# Designing a minibinder for Spore-associated protein A

The target is Spore-associated protein A from Actinomycetes.

Target sequence: MKRSSRVAILASATAMAASGIAVTAPSAYAHSESELPGICGSSSYFIVNDGGGIGGKAKRPVTTPSGARWGYVYLLYSNSTGKNCVVTLKTTYHGTPSLTVAELRVQDGDRPVDKGDYTHYADVQGNAAGRCVSYRGIIWDPKNSVMASGGRSSWGNCG

Starting binder sequence: MSFREFIEEINEEYWDLEYEHEKLSISEKIEKAIKFLEKQYEKLKKEGKSSGEFEKFFEYMEYFFSRLLGGDKNAKKLVKKQIKKLKEE

In silico complex, binder last:
């Protein structure tokens, strides 16, 4: 009998069912920061330092003109690949499709963008080895009437 | 173009402004902010947008310029004065 495989699956499903029904219904906690390396495509990604970011980390609020926070934008880096990753993570409107943008800009280089009507996040990677970067996140409401924006427009993380 | 598309275009032009002008003096930033505001306002007028869309436009201009002017109180006041002038037009 293969119950140990199903018990591991059932325990995972039970934990999701117990927490997923009550916890994930609120838009504020759609995805945690522990999921960011996987979103970027590798466990080697980590959130870099940014002196103007929350807690000194490359985490900046994505806010409307009125100051409402609809999510966060993050800058991550992988030592193993030398790539940067930008993730725009929705909290408000999590689970509802709306225009979501993640953008990395490499000084004297590429400006990769991920843009679409996403339910949870946008993410983009780029190679900036030895160059400075900036990063930006955008979240629109589902009715396309209000734009929230955040990020760091100045150059940084120049390693 | 739709209002969303208009704001997206403004945001792209504004973000490029911030990159190009990181080393500008505050007086140069004020001048560029006012020119940017007037350029986008003329585009909005040609589009025949509603009074509600003009109100949102000015809200977005203040939102963008608060980042450009780096908290300089006098610079923000000058740009807000120009916004008020255009609103009364």
């Amino acid at each position: 009998m293969k119950r140990s495989s199903r018990v591991a699956i059932l325990a995972s499903a039970t934990a999701m069912a117990a927490s997923g029904i009550a916890v994930t219904a609120p838009s504020a906690y759609a995805h945690s920061e522990s999921e960011l390396p996987g979103i970027c495509g590798s466990s080697s990604y980590f959130i870099v330092n940014d002196g103007g970011g929350i807690g000194g980390k490359a985490k900046r609020p994505v806010t409307t003109p009125s100051g409402a926070r609809w999510g966060y934008v993050y800058l991550l880096y992988s030592n193993s690949t030398g790539k940067n990753c930008v993730v725009t993570l929705k909290t408000t409107y999590h689970g509802t499709p709306s225009l979501t943008v993640a953008e990395l800009r490499v000084q004297d280089g590429d400006r990769p963008v991920d843009k679409g009507d996403y339910t949870h996040y946008a993410d983009v990677q780029g190679n900036a080895a030895g160059r400075c970067v900036s990063y930006r996140g955008i979240i629109w409401d589902p009715k396309n009437s209000v734009m929230a924006s955040g990020g760091r427009s100045s150059w940084g993380n120049c390693g | 173009m739709s209002f969303r598309e208009f704001i997206e275009e403004i945001n792209e032009e504004y973000w490029d402004l911030e990159y190009e002008h990181e080393k500008l003096s505050i007086s140069e930033k004020i001048e560029k902010a006012i020119k940017f505001l007037e350029k986008q306002y003329e585009k909005l007028k040609k589009e025949g947008k509603s009074s509600g869309e003009f109100e949102k436009f000015f809200e977005y201009m203040e939102y963008f310029f608060s980042r450009l002017l780096g908290g300089d109180k006098n610079a923000k006041k000058l740009v807000k004065k120009q916004i008020k002038k255009l609103k009364e037009e």

All structures and changes in binding described here are computed predictions, not measurements.

## The two ends of helix 1

Step 1, R4I, is predicted to be damaging. In the starting design, the binder's R4 lies against target L99, W140 and N144 and hydrogen-bonds to N144. With isoleucine, the calculation cannot place the binder reliably. A short, branched side chain may lack the reach needed here, but there is no dependable structure to check this against.

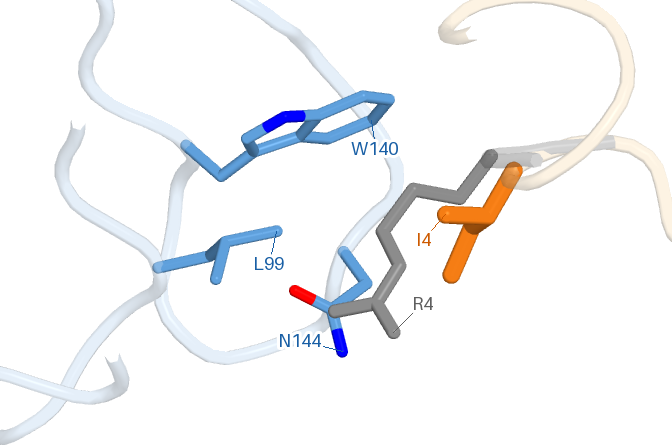
R4I beside target L99, W140 and N144, with the old side chain in gray, the new one in orange and target residues in blue. Each close-up shows one of several predicted models, with close polar atoms joined by dashes; only those that persist from model to model count as bonds in the text.

In step 2, E18V ranks level with the baseline, still the starting design. Valine keeps the glutamate's contact with target S153 but cannot hydrogen-bond to it, while binder R67 gains a hydrogen bond to target T63. The bond to S153 appears dispensable, though with no net gain E18 stays.

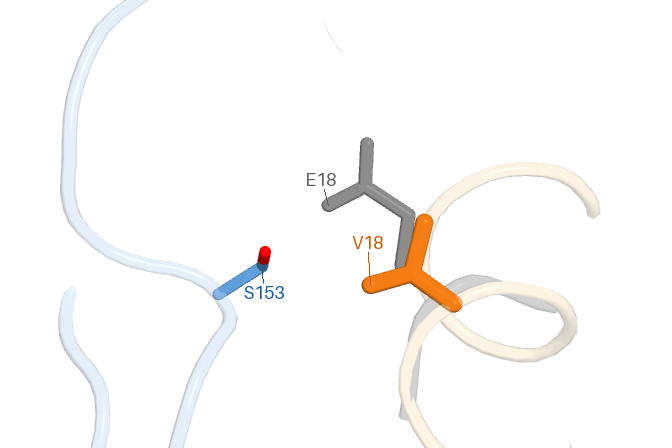
E18V with target S153.

## Helix 3 and the middle of helix 1

Step 3, E59M, is predicted to be tolerated but is not kept. Methionine rests on target loop residue P65 as glutamate does, suggesting that this contact does not need a charge.

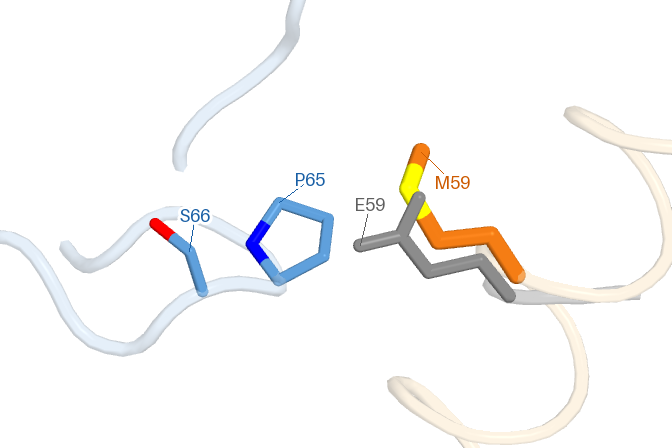
E59M next to target P65 and S66.

The calculation disfavors step 4, W15F/Y60H/Y63K. In the baseline, binder W15 sits against target R105, Y135, R136 and S153. On helix 3, Y60 touches target P65 and M147 and hydrogen-bonds to the M147 backbone. Binder Y63 covers target T64 and P65 and bonds to the backbones of T63 and S149. The mutant has no trustworthy binding arrangement. Changing these large rings together may remove too much support, but no single mutation can be blamed.

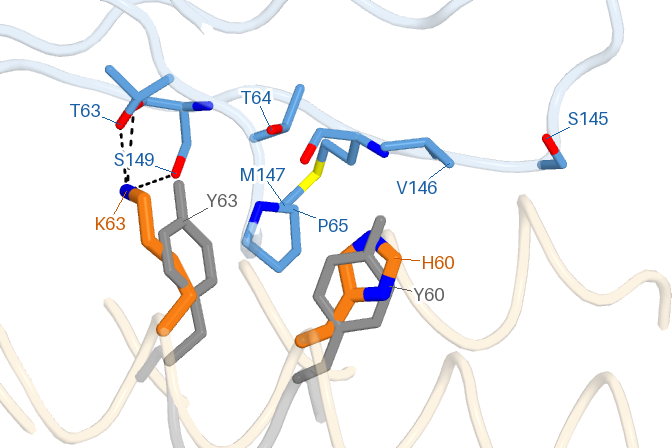
Y60H and Y63K with target T63, T64, P65, S145, V146, M147 and S149.

## Around target R105 and R136

Step 5, Y19Q, comes out far ahead in the prediction and becomes the baseline. The binder's tyrosine only leans on target W155. Glutamine keeps that contact and adds hydrogen bonds to target R105, S134 and the backbone of S153. Its amide can both donate and accept hydrogen bonds, which probably suits this polar site. Binder R4 loses its bond to target N144, so a design can rank well without it.

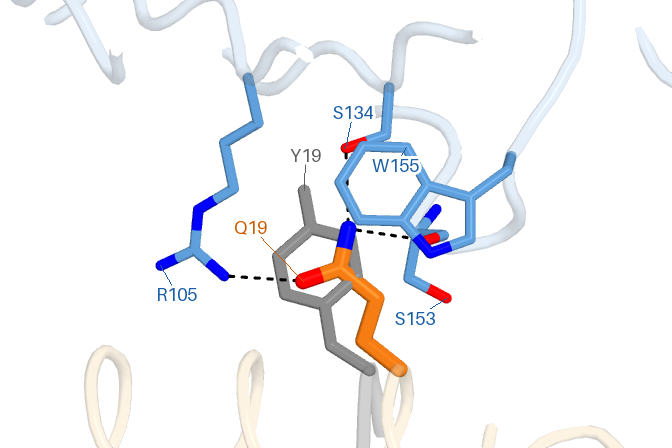
Y19Q among target R105, S134, S153 and W155.

W15F, tried alone in step 6, leaves predicted binding essentially unchanged and is not adopted. The smaller ring gives up target Y135 and G151 but still meets R105, R136, R152 and S153. Elsewhere, binder E12 loses its salt bridge to target R136, while binder E8, N11 and Y63 gain hydrogen bonds to target W140, R136 and T63, respectively. Phenylalanine seems large enough for the site.

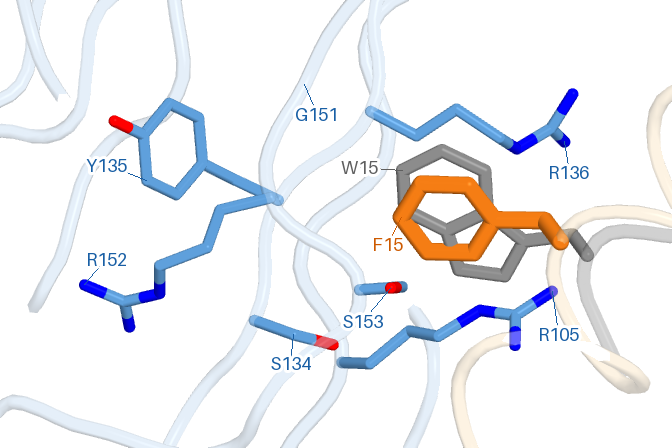
W15F with target R105, S134, Y135, R136, G151, R152 and S153.

Step 7, N11T/E12Q/F64L, ranks lower. Binder T11 keeps the asparagine's contact with target M147 and adds a backbone hydrogen bond to R136. Q12 removes a negative charge near target E103, but trades salt bridges with R105 and R136 for a hydrogen bond to R136. Binder L64 loses the phenylalanine's contact with M147. The lost charge pairing or the lost packing could be responsible, and this step cannot separate them.

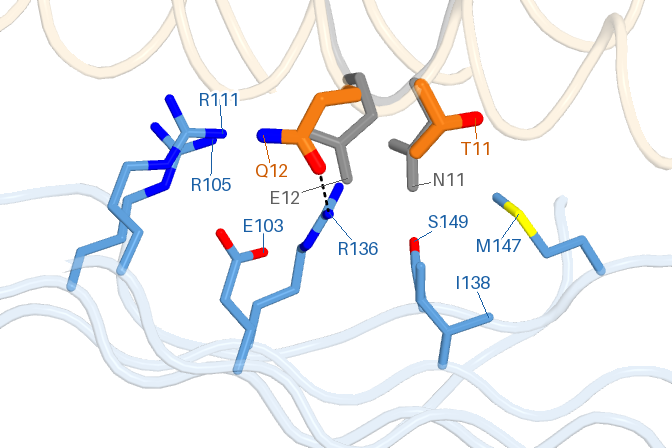
N11T and E12Q near target E103, R105, R111, R136, I138, M147 and S149.

Step 8, E59D, is neutral in the prediction, and the baseline stands. The shorter aspartate only grazes target P65, which suggests that the glutamate's contact there contributes little.

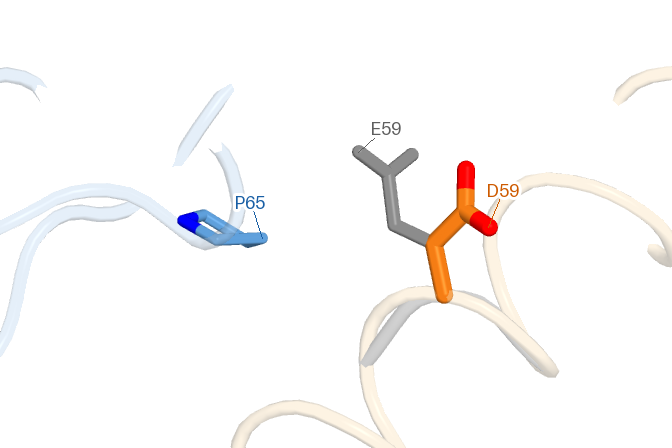
E59D and target P65.

In step 9, W15M comes out behind in the prediction. Methionine still touches target R105, R136 and S153, but loses Y135, G151 and R152. The tolerated phenylalanine keeps R152, and flat aromatic rings often lie well against arginine side chains. A ring therefore seems to suit binder position 15 better than a flexible chain.

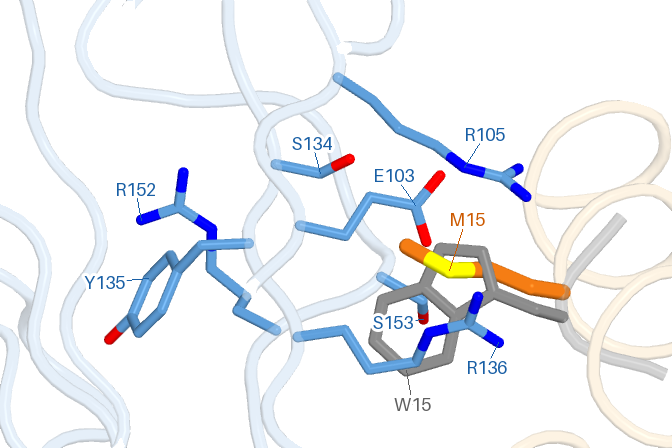
W15M with target E103, R105, S134, Y135, R136, R152 and S153.

Step 10, Q19K, is predicted to be severely damaging. Lysine touches target S153 but loses the glutamine's hydrogen bonds and its contact with W155, and it brings a positive charge close to target R105. The disturbance spreads: binder W15, E22 and E59 lose touch with target R105, S154 and P65, respectively. Repulsion and the missing hydrogen bonds probably both contribute.

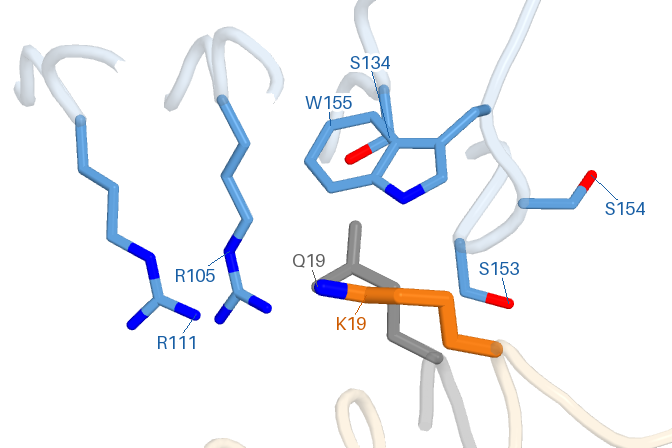
Q19K among target R105, R111, S134, S153, S154 and W155.

The calculation favors step 11, E12D, which joins Y19Q in the baseline. The binder's glutamate forms salt bridges with target R105 and R136, but also lies near the negatively charged E103. Aspartate, shorter by a carbon, keeps the R136 bridge and is no longer close to E103. Relief from that repulsion appears to outweigh losing the bridge to R105.

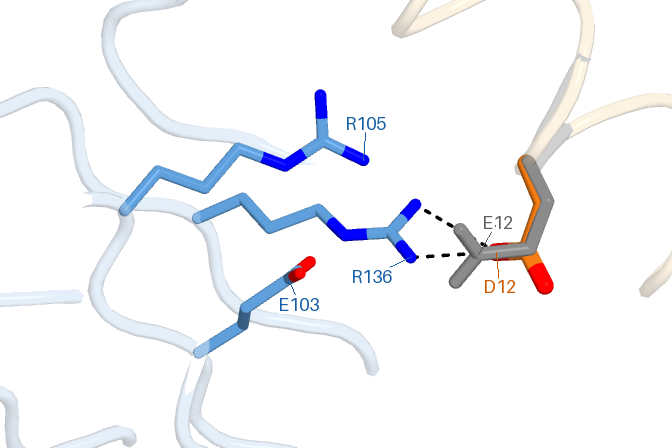
E12D with target E103, R105 and R136.

## Helix 1 along the target's strands

Step 12, E8M/N11Y/W15F, is predicted to be advantageous, and all three mutations are carried forward. Binder M8 gives up a salt bridge with target K115 but extends its contact from W140 to L99 and I138. Y11 spreads across target R136, I138, M147 and S149, where asparagine reaches only M147. F15 keeps the tryptophan's contacts except G151. Binder R4 also gains a salt bridge to target D117 and regains its hydrogen bond to N144, and binder Y63 bonds to target T63.

W15F alone is neutral on an earlier baseline, so better coverage of the hydrophobic strand surface by M8 and Y11 is a plausible explanation. Neither is tested alone, however, and the gain belongs to the combination.

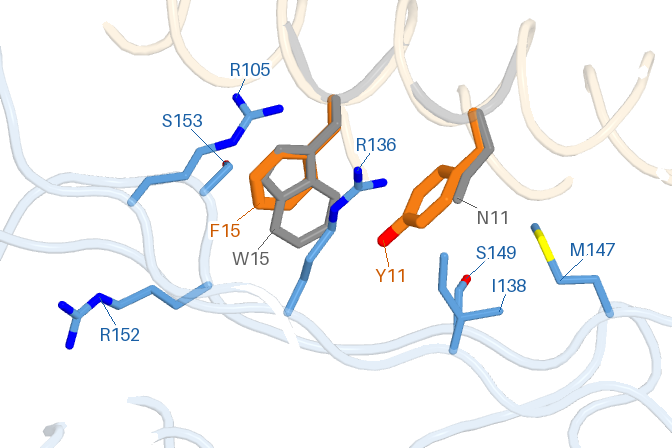
N11Y and W15F against target R105, R136, I138, M147, S149, R152 and S153.

Step 13, R4M/Q19E/E22M, is disfavored by the calculation. Binder M4 retains contact with target L99, W140 and N144, but loses the salt bridge to D117 and the hydrogen bond to N144. E19 hydrogen-bonds to target W155 instead of R105, S134 and the S153 backbone. Despite its negative charge, it makes no salt bridge with R105. M22 loses the glutamate's contact with target S154, and binder I7 comes away from target W140. The lost polar contacts may explain the decline, but each mutation's share is unknown.

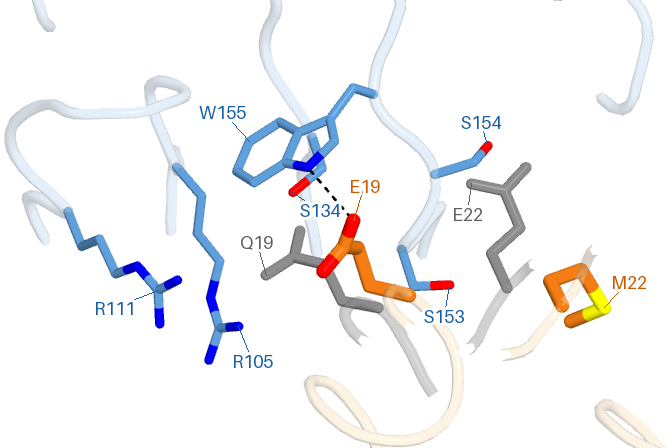
Q19E and E22M with target R105, R111, S134, S153, S154 and W155.

## Helix 3 at the target's P65 loop

Step 14 repeats E59D on the current baseline, and again the predicted ranking hardly moves. Aspartate just brushes target P65, and binder Y63 loses a hydrogen bond to target S149. Neither change seems to matter much, and E59 is retained.

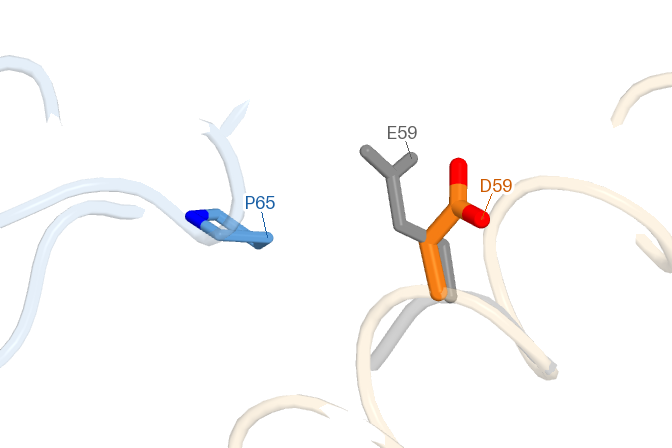
E59D beside target P65.

In step 15, Y63F is predicted to be tolerated, with no advantage over the baseline. Phenylalanine keeps the ring against target T64 and P65 but loses all the tyrosine's hydrogen bonds to target T63 and S149. The hydroxyl therefore appears to add little net benefit. The tyrosine stays.

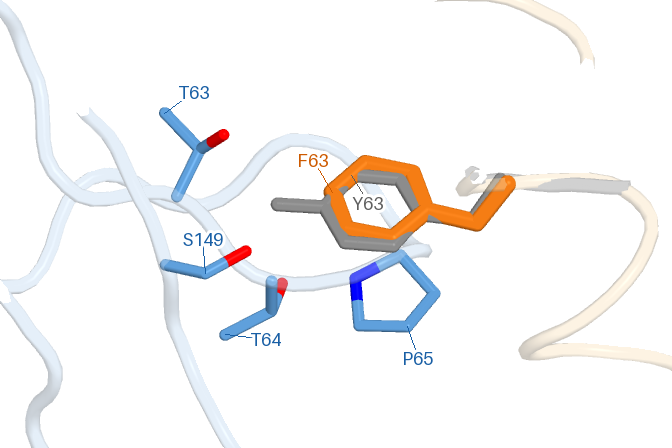
Y63F with target T63, T64, P65 and S149.

## The complete interface

The best design is the one from step 12, carrying E8M/N11Y/E12D/W15F/Y19Q. It ranks far higher than the start in predicted binding, and its interface is modelled with confidence.

Final binder sequence: MSFREFIMEIYDEYFDLEQEHEKLSISEKIEKAIKFLEKQYEKLKKEGKSSGEFEKFFEYMEYFFSRLLGGDKNAKKLVKKQIKKLKEE

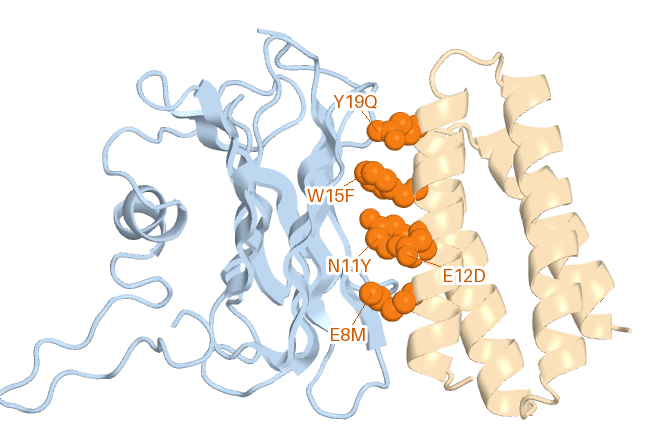
The final complex, with the target in pale blue, the binder in pale orange and side chains that differ from the start as orange spheres.

## What the target wants from a binder

The predictions favor a helix 1 that is hydrophobic where it crosses target L99, I138, W140 and M147. Binder I7, M8 and Y11 cover this patch, with the evidence for M8 and Y11 coming only from a combined change. Beside it, R4 offers a long side chain whose charged tip reaches target D117. Isoleucine is disfavored there.

Farther along, the clearest preference is for glutamine at binder position 19, hydrogen-bonding to target R105, S134 and S153. Tyrosine does far worse in the calculation, and lysine beside R105 should be avoided. Position 15 favors an aromatic ring, tryptophan or phenylalanine, over methionine. Position 12 favors a short acid that pairs with target R136 while staying clear of E103. Binder D16, never varied, pairs with target R105 and R111.

On helix 3, binder Y60, Y63 and F64 form an aromatic surface against target T64, P65 and M147. Both combinations that replace rings here with nonaromatic residues rank lower, so keeping the rings is the cautious choice, although their individual roles are not isolated. The hydroxyl of Y63 appears optional, and binder positions 18 and 59 accept the substitutions tried with little predicted effect.